The target is the nucleoid-associated protein BWX81_00619 from Spirochaetota: MDLSNIFDMLKNPQALKMQAEEMQRKINAIRATGQAGGGMVKITLSGNMELLECLISPELSDIKDIPLLQDLIRAAHHDAAEKIKEAIQKEFAGSLGEFSTGIPFGNFPGNFKGTEV

The starting binder is a nanobody, numbered sequentially rather than by an antibody scheme: EVQLVESGGGLVQPGGSLRLSCAASGRTSGIIAAAWFRQAPGQEREFVAGIILGNGETLYADSVRGRFTNSRDNSKNTLYLQMNSLRAEDTAVYYCAALAFEYFAGGGRFYLSVYWGQGTLVTVSS

Co-folded model of the target and the binder:
């Protein structure tokens, strides 16, 4: 989306709706897989943060240390979430122009602190 | 739930200057772009000047380029329009608009919303 299109949208509710729907579709289609333990745990998230897969290596089938498995799951989820945030930021740069670059997931739109506007 | 309040309008002679202010309040953290529009009697509202808040890029209508300057005060959530070399055809009600990006993580949804101020009248007349 270029600069002139952004300001044109301010007068056009239909254009706003279409852009929002397109962005939502792109975000929903994003997938990212995080891992931990050298790949022993893999978690796949969607762009709307839905857990799509949690894969645990058979090498862990005999593990007795449940807290370790729990730590690996949390780490894999964190890795996937960070990759999702990066993918969403890249998508925003493509759809909303350069002004959306660098907005981290989870803080959007709350990363715009009052000091800049 | 962003509120925008314009001020600074008034009567000025041709060639004069005015500075308009647009103060934003409420949930302003989602504002990604802001702009000035104007509407003369019997005319459609037209774009005047805009700014992208993340990178500072500006765009001006051809009719005001070189005479009007958009700026902002980040500490006050305020957008300014400096209007110089005013002409009779600049007479209009000037509106501030903001484009806000709102994301609701619990529902996985986001919205683009536009907020408008009530306007401030600028009259350029001898």
């Amino acid at each position: 989306m270029d600069l002139s299109n952004i300001f044109d949208m301010l007068k056009n509710p239909q254009a706003l709706k279409m852009q929002a729907e397109e962005m939502q579709r792109k975000i929903n289609a994003i997938r990212a897989t995080g891992q931990a333990g050298g790949g022993m745990v893999k978690i796949t998230l969607s762009g709307n943060m839905e857990l799509l897969e949690c894969l645990i290596s058979p090498e862990l089938s005999d593990i007795k240390d449940i807290p370790l498995l729990q730590d690996l799951i949390r780490a894999a989820h964190h890795d996937a979430a960070e990759k999702i945030k990066e993918a969403i930021q890249k998508e925003f740069a493509g759809s909303l122009g350069e002004f959306s670059t660098g907005i981290p997931f989870g803080n959007f739109p709350g990363n715009f602190k009052g000091t800049e506007v | 739930e962003v509120q925008l309040v314009e001020s600074g309008g008034g009567l000025v002679q041709p060639g004069g200057s005015l500075r308009l202010s647009c103060a934003a309040s409420g949930r302003t953290s989602g504002i990604i772009a802001a702009a000035w529009f104007r509407q003369a009697p019997g005319q459609e509202r037209e774009f005047v000047a805009g700014i992208i808040l993340g990178n500072g890029e500006t765009l001006y209508a051809d009719s005001v380029r070189g005479r009007f300057t958009n700026s902002r005060d980040n500490s006050k959530n305020t957008l300014y329009l400096q209007m110089n070399s005013l002409r009779a055809e600049d007479t209009a009600v000037y509106y501030c608009a903001a484009l806000a990006f709102e994301y609701f993580a619990g529902g996985g949804r986001f919205y683009l919303s536009v907020y408008w101020g009530q306007g401030t009248l600028v009259t350029v007349s001898s």

All complexes described here are computed models, and the binding outcomes drawn from them are predictions, not measurements.

The first step makes the binder replacements L59N/Y103W, in CDR2 and CDR3. The starting design has no reliable pose, so neither original residue has contacts to assign. The pair is predicted to be a wash and is dropped. N59 rests on target F7 and W103 on target P109, without evident benefit.

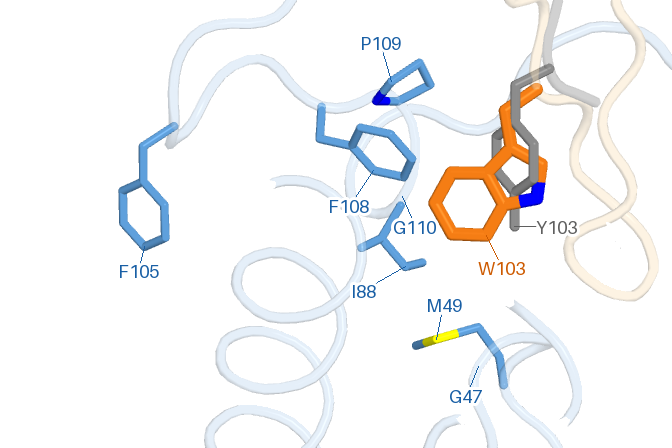
Y103W among target M49, I88, F105 and P109, with the old side chain gray, the new one orange and the target's residues blue. These views use one predicted model apiece and draw its polar contacts as dashes; only those that persist from model to model count as bonds in the text.

Next comes E57R, which reverses a charge in CDR2 of the still unplaced starting design. It is predicted to be highly beneficial for binding, and the variant becomes the working design. R57 forms a salt bridge with target E98, suggesting that attraction has replaced repulsion between two acidic side chains.

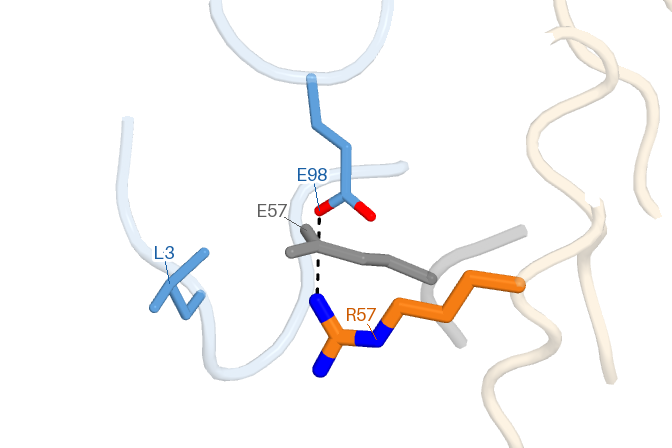
E57R beside target L3 and E98.

G106S alters a CDR3 glycine with no persistent target contact. Placed in the working design, it shifts predicted binding unfavorably. Serine finds no partner either, but the binder moves, and its I32, F37 and L112 lose their packing on target G102, F7 and L96, respectively. The loop may need glycine's backbone freedom.

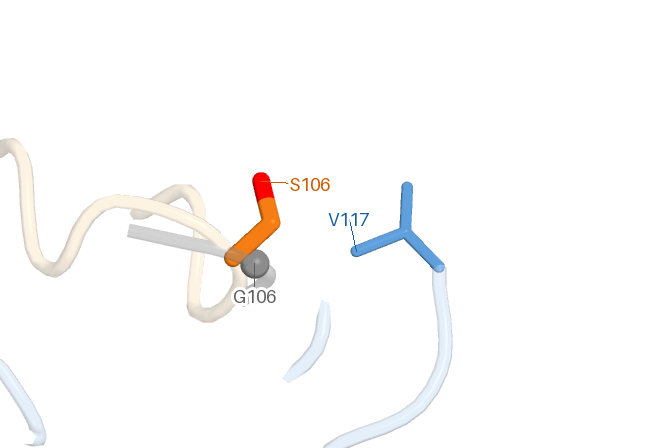
G106S with target V117.

G54L puts a side chain on a CDR2 glycine that grazes target T101 and G102. Swapped into the working design, it severely impairs modelled binding. No dependable pose remains, perhaps because the turn cannot accommodate leucine so close to the target.

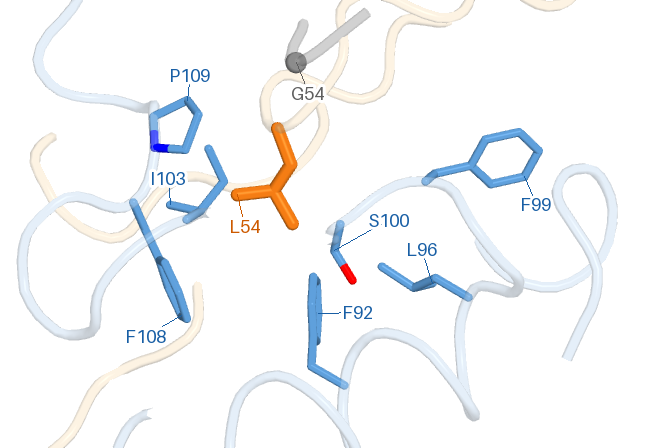
G54L with target L96, F99, S100 and I103.

L53Y/L99W enlarges two leucines: L53 in CDR2 has no lasting contact, while L99 in CDR3 lies against target L10 and F99. The binder ends up binding far worse in the prediction and cannot be placed with confidence. Tryptophan may overfill the site, although the tyrosine could also be responsible.

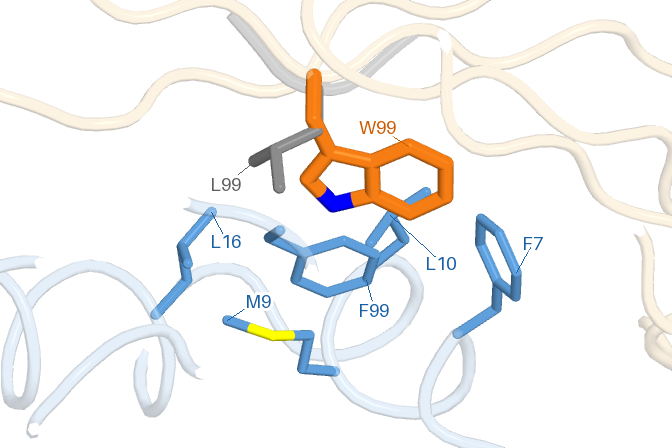
L99W, laid onto the earlier design's pose, with target F7, L10, L16 and F99.

R57H replaces the arginine paired with target E98. For predicted binding it is neutral, and R57 stays. Histidine lies against E98 and hydrogen-bonds to it, while the pose shifts and binder F37 leaves target F7. A hydrogen-bonding partner for E98 thus seems to serve about as well as a full positive charge.

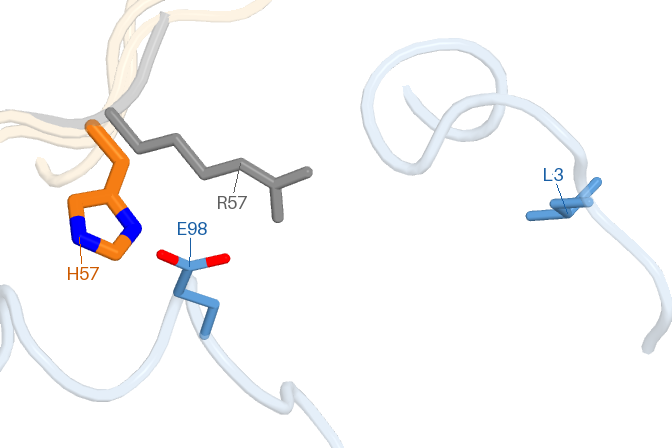
R57H beside target L3 and E98.

A35V/F101I changes the CDR1 alanine touching target F7 and the CDR3 phenylalanine touching target F92, L96 and I103. The models make this a likely setback. V35 meets target L10 instead, and I101 keeps only I103. Binder L112 gains target Q19, but binder I32 leaves target G102 and binder N55 loses its hydrogen bond to E98. Reduced packing could explain the decline, though neither replacement is tested alone.

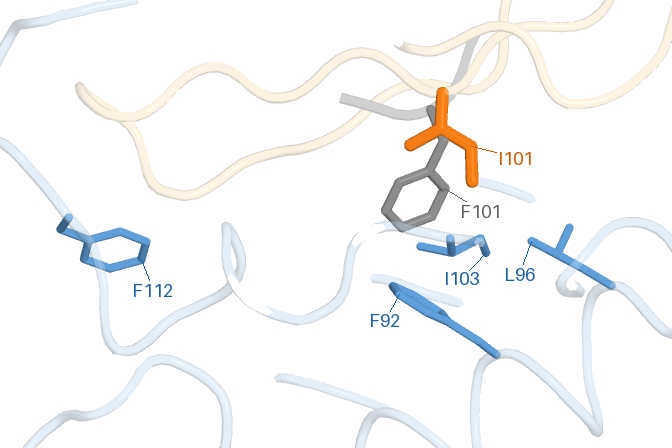
F101I among target F92, L96, I103 and F112.

G50D/L99F alters a CDR2 glycine that brushes target F7, along with the leucine against target L10 and F99. Relative to the working design, the pair is expected to be strongly detrimental. The complex has no settled arrangement. A carboxylate near F7 could be costly to bury, and another aromatic at binder position 99 may again crowd the interface.

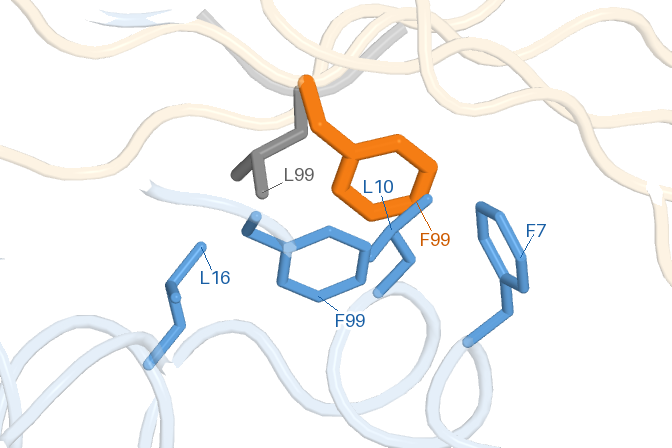
L99F, laid onto the earlier design's pose, with target F7, L10, L16 and F99.

A35K returns to the alanine against target F7. In the working design, it shifts computed binding sharply for the worse. No credible pose emerges, probably because a long, charged side chain suits neither the size nor the hydrophobic character of this spot.

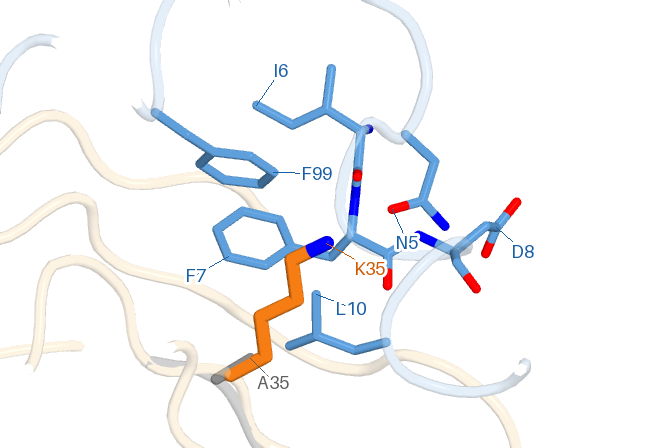
A35K, laid onto the earlier design's pose, with target I6, F7, D8 and L10.

L59M/V114F changes the CDR2 leucine on target F7 and the CDR3 valine on target L10 and L16. Together the replacements greatly impair predicted binding. With no reliable pose, the cause is uncertain, but a phenyl ring may be too large for the space beside those target leucines.

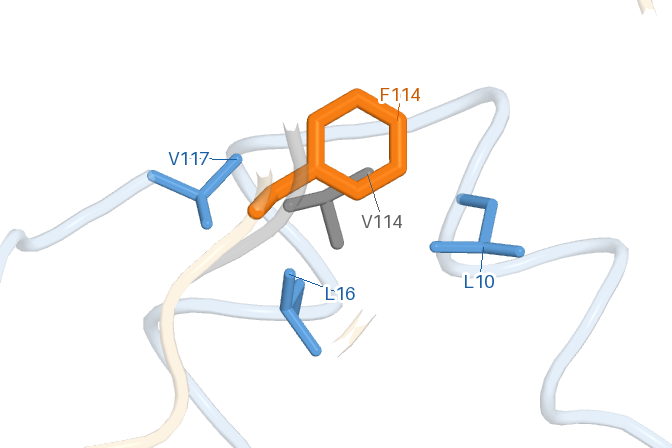
V114F with target L10, L16 and V117.

L59N/V114L revisits the same residues and their contacts with target F7, L10 and L16. The modelled binder ends up binding far worse. N59 still touches F7, but L114 retains only L16. In the shifted pose, binder F47 and F101 gain target K11 and M23, while binder I32, A33 and A35 lose target G102, F99 and F7. Loosening of CDR1 may account for the loss. The earlier tolerance of L59N came with another replacement in a poorly defined complex, so V114L cannot take sole blame.

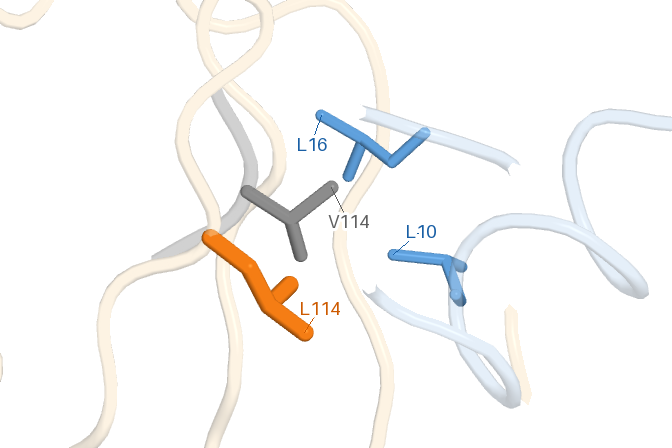
V114L beside target L10 and L16.

A105S adds a hydroxyl to a CDR3 alanine without a stable contact. Its computed effect on binding is neutral, and alanine is retained. The pose moves, S105 skims target V117 and binder F101 gains target F108, apparently adding too little to matter.

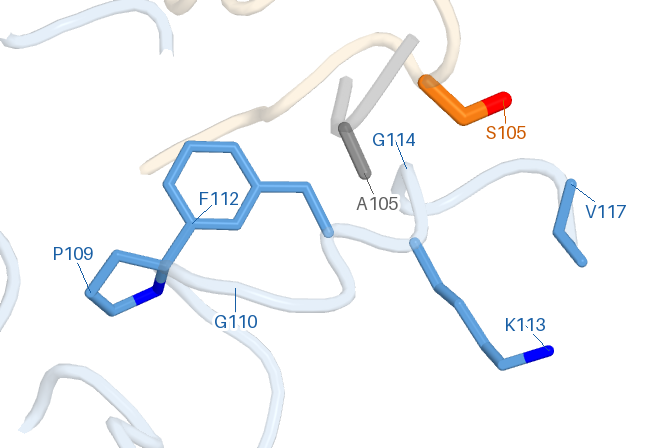
A105S with target P109, F112, K113 and V117.

F101A/E102Y trims the CDR3 ring that contacts target F92, L96 and I103, and replaces the unengaged glutamate next to it. The pair is a predicted improvement and enters the working design. A101 keeps I103, and Y102 lies on target P104. As the pose shifts, binder I52 gains target L3, and binder Y103 meets target I27 and hydrogen-bonds to the backbone of target G47. Binder I32, F37 and L99 give up target G102, F7 and F99. Moving the aromatic ring along the loop may seat CDR3 better, although the credit cannot be divided.

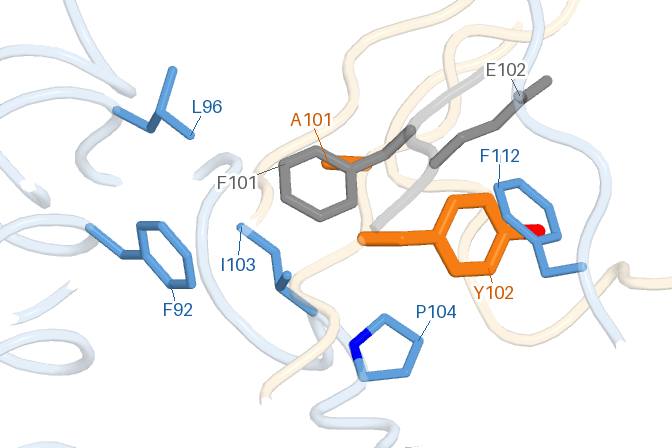
F101A/E102Y among target F92, L96, I103 and P104.

I51Y/F110L changes a CDR2 residue in slight contact with target F7 and a CDR3 ring set against target A20, M23, I27 and F92. Compared with the working design, the pair is predicted to be detrimental. Y51 still only brushes F7, while L110 loses A20 but preserves a backbone hydrogen bond to target Q24. The binder shifts, bringing its L99 and L112 onto target F99 and A20. However, its A101 leaves target I103, and target P104 loses both Y102 and a backbone hydrogen bond to Y103. The larger ring may help hold CDR3 in register.

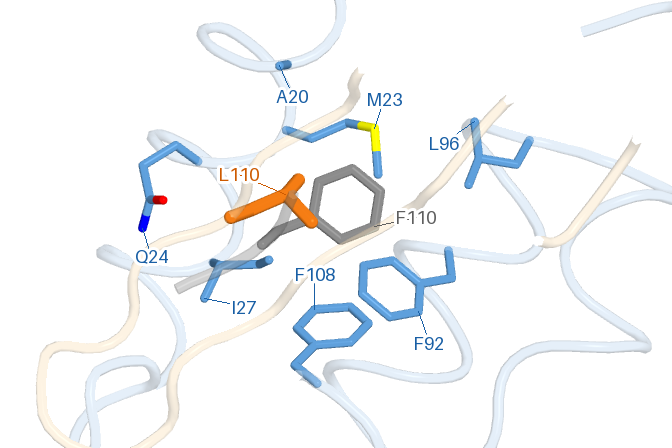
F110L among target A20, M23, Q24, I27 and F92.

Y103M/L112A alters two CDR3 residues. Y103 contacts target I27, I88, F92 and F105 and hydrogen-bonds to the target G47 backbone, while L112 touches target L16 and Q19. In the working design, the pair moves predicted binding unfavorably. M103 preserves the packing and the backbone pairing with target P104 and G106, but lacks the bond to G47. A112 merely grazes target A20, and binder A33 and A101 lose target F7 and I103. The missing hydroxyl, the lost leucine surface or both could be responsible.

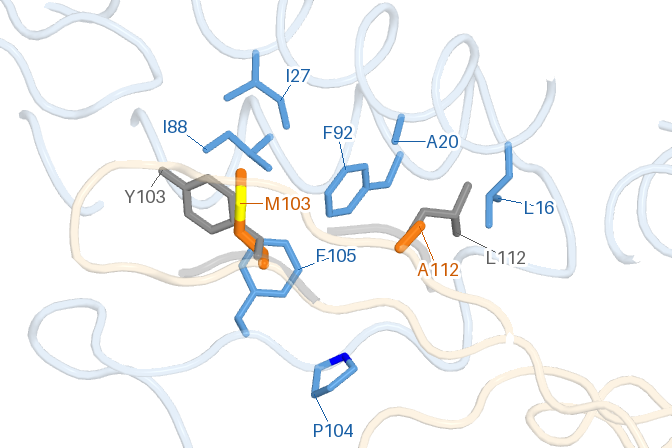
Y103M/L112A with target L16, A20, I27, I88, F92 and F105.

I32Y/S113T replaces a CDR1 isoleucine resting on target F99 and a CDR3 serine at the edge of target L16. Swapped into the working design, the pair boosts predicted binding and is kept. Y32 reaches target F92, and T113 lightly contacts target F112 through T115. Binder I52 exchanges target E98 for I6 and F7, binder A97 gains target L10, and binder A33 loses target F7 and F99. Aromatic packing and closer contact with the target's N-terminal helix plausibly contribute, but neither replacement is isolated.

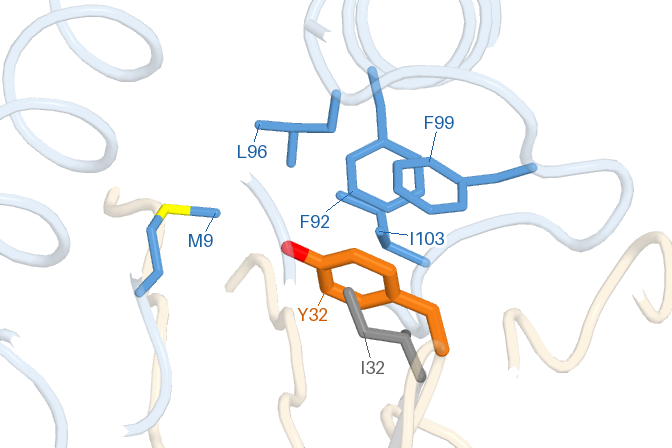
I32Y among target F92, L96, F99 and I103.

The best design overall carries I32Y/E57R/F101A/E102Y/S113T and is predicted to bind far better than the start, with a confidently modelled interface. Its sequence is: EVQLVESGGGLVQPGGSLRLSCAASGRTSGIYAAAWFRQAPGQEREFVAGIILGNGRTLYADSVRGRFTNSRDNSKNTLYLQMNSLRAEDTAVYYCAALAAYYFAGGGRFYLTVYWGQGTLVTVSS

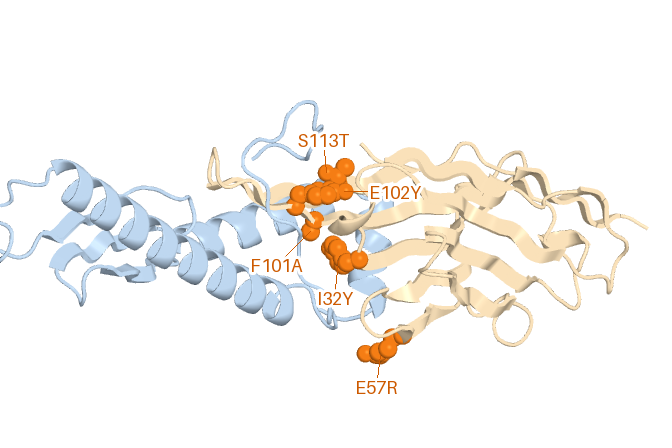
The whole final complex, with the target pale blue, the binder pale orange and side chains that differ from the start as orange spheres.

The predictions favor a largely hydrophobic binding surface with a polar partner for target E98. The clearest evidence concerns binder position 57, where arginine far outperforms glutamate and histidine does about as well as arginine. Target F7 is covered by binder A35, F47, I52 and L59, and target L10 by binder F37, A97, V114 and W116. CDR3 supplies aromatic side chains: Y102 on target P104, Y103 against target I27, M49, I88 and F105, and F110 against target A20, M23, I27 and F92. It also pairs its backbone with target P104, G106 and N107. In the binder, A101 with Y102 and Y32 with T113 are favored as pairs.

The models argue against lysine at binder position 35, leucine at 54 and serine at 106, where the small original residues fare better. Less directly, since the evidence comes from paired replacements, they discourage adding charge at binder position 50, enlarging L99 or V114, and trimming Y103, F110 or L112.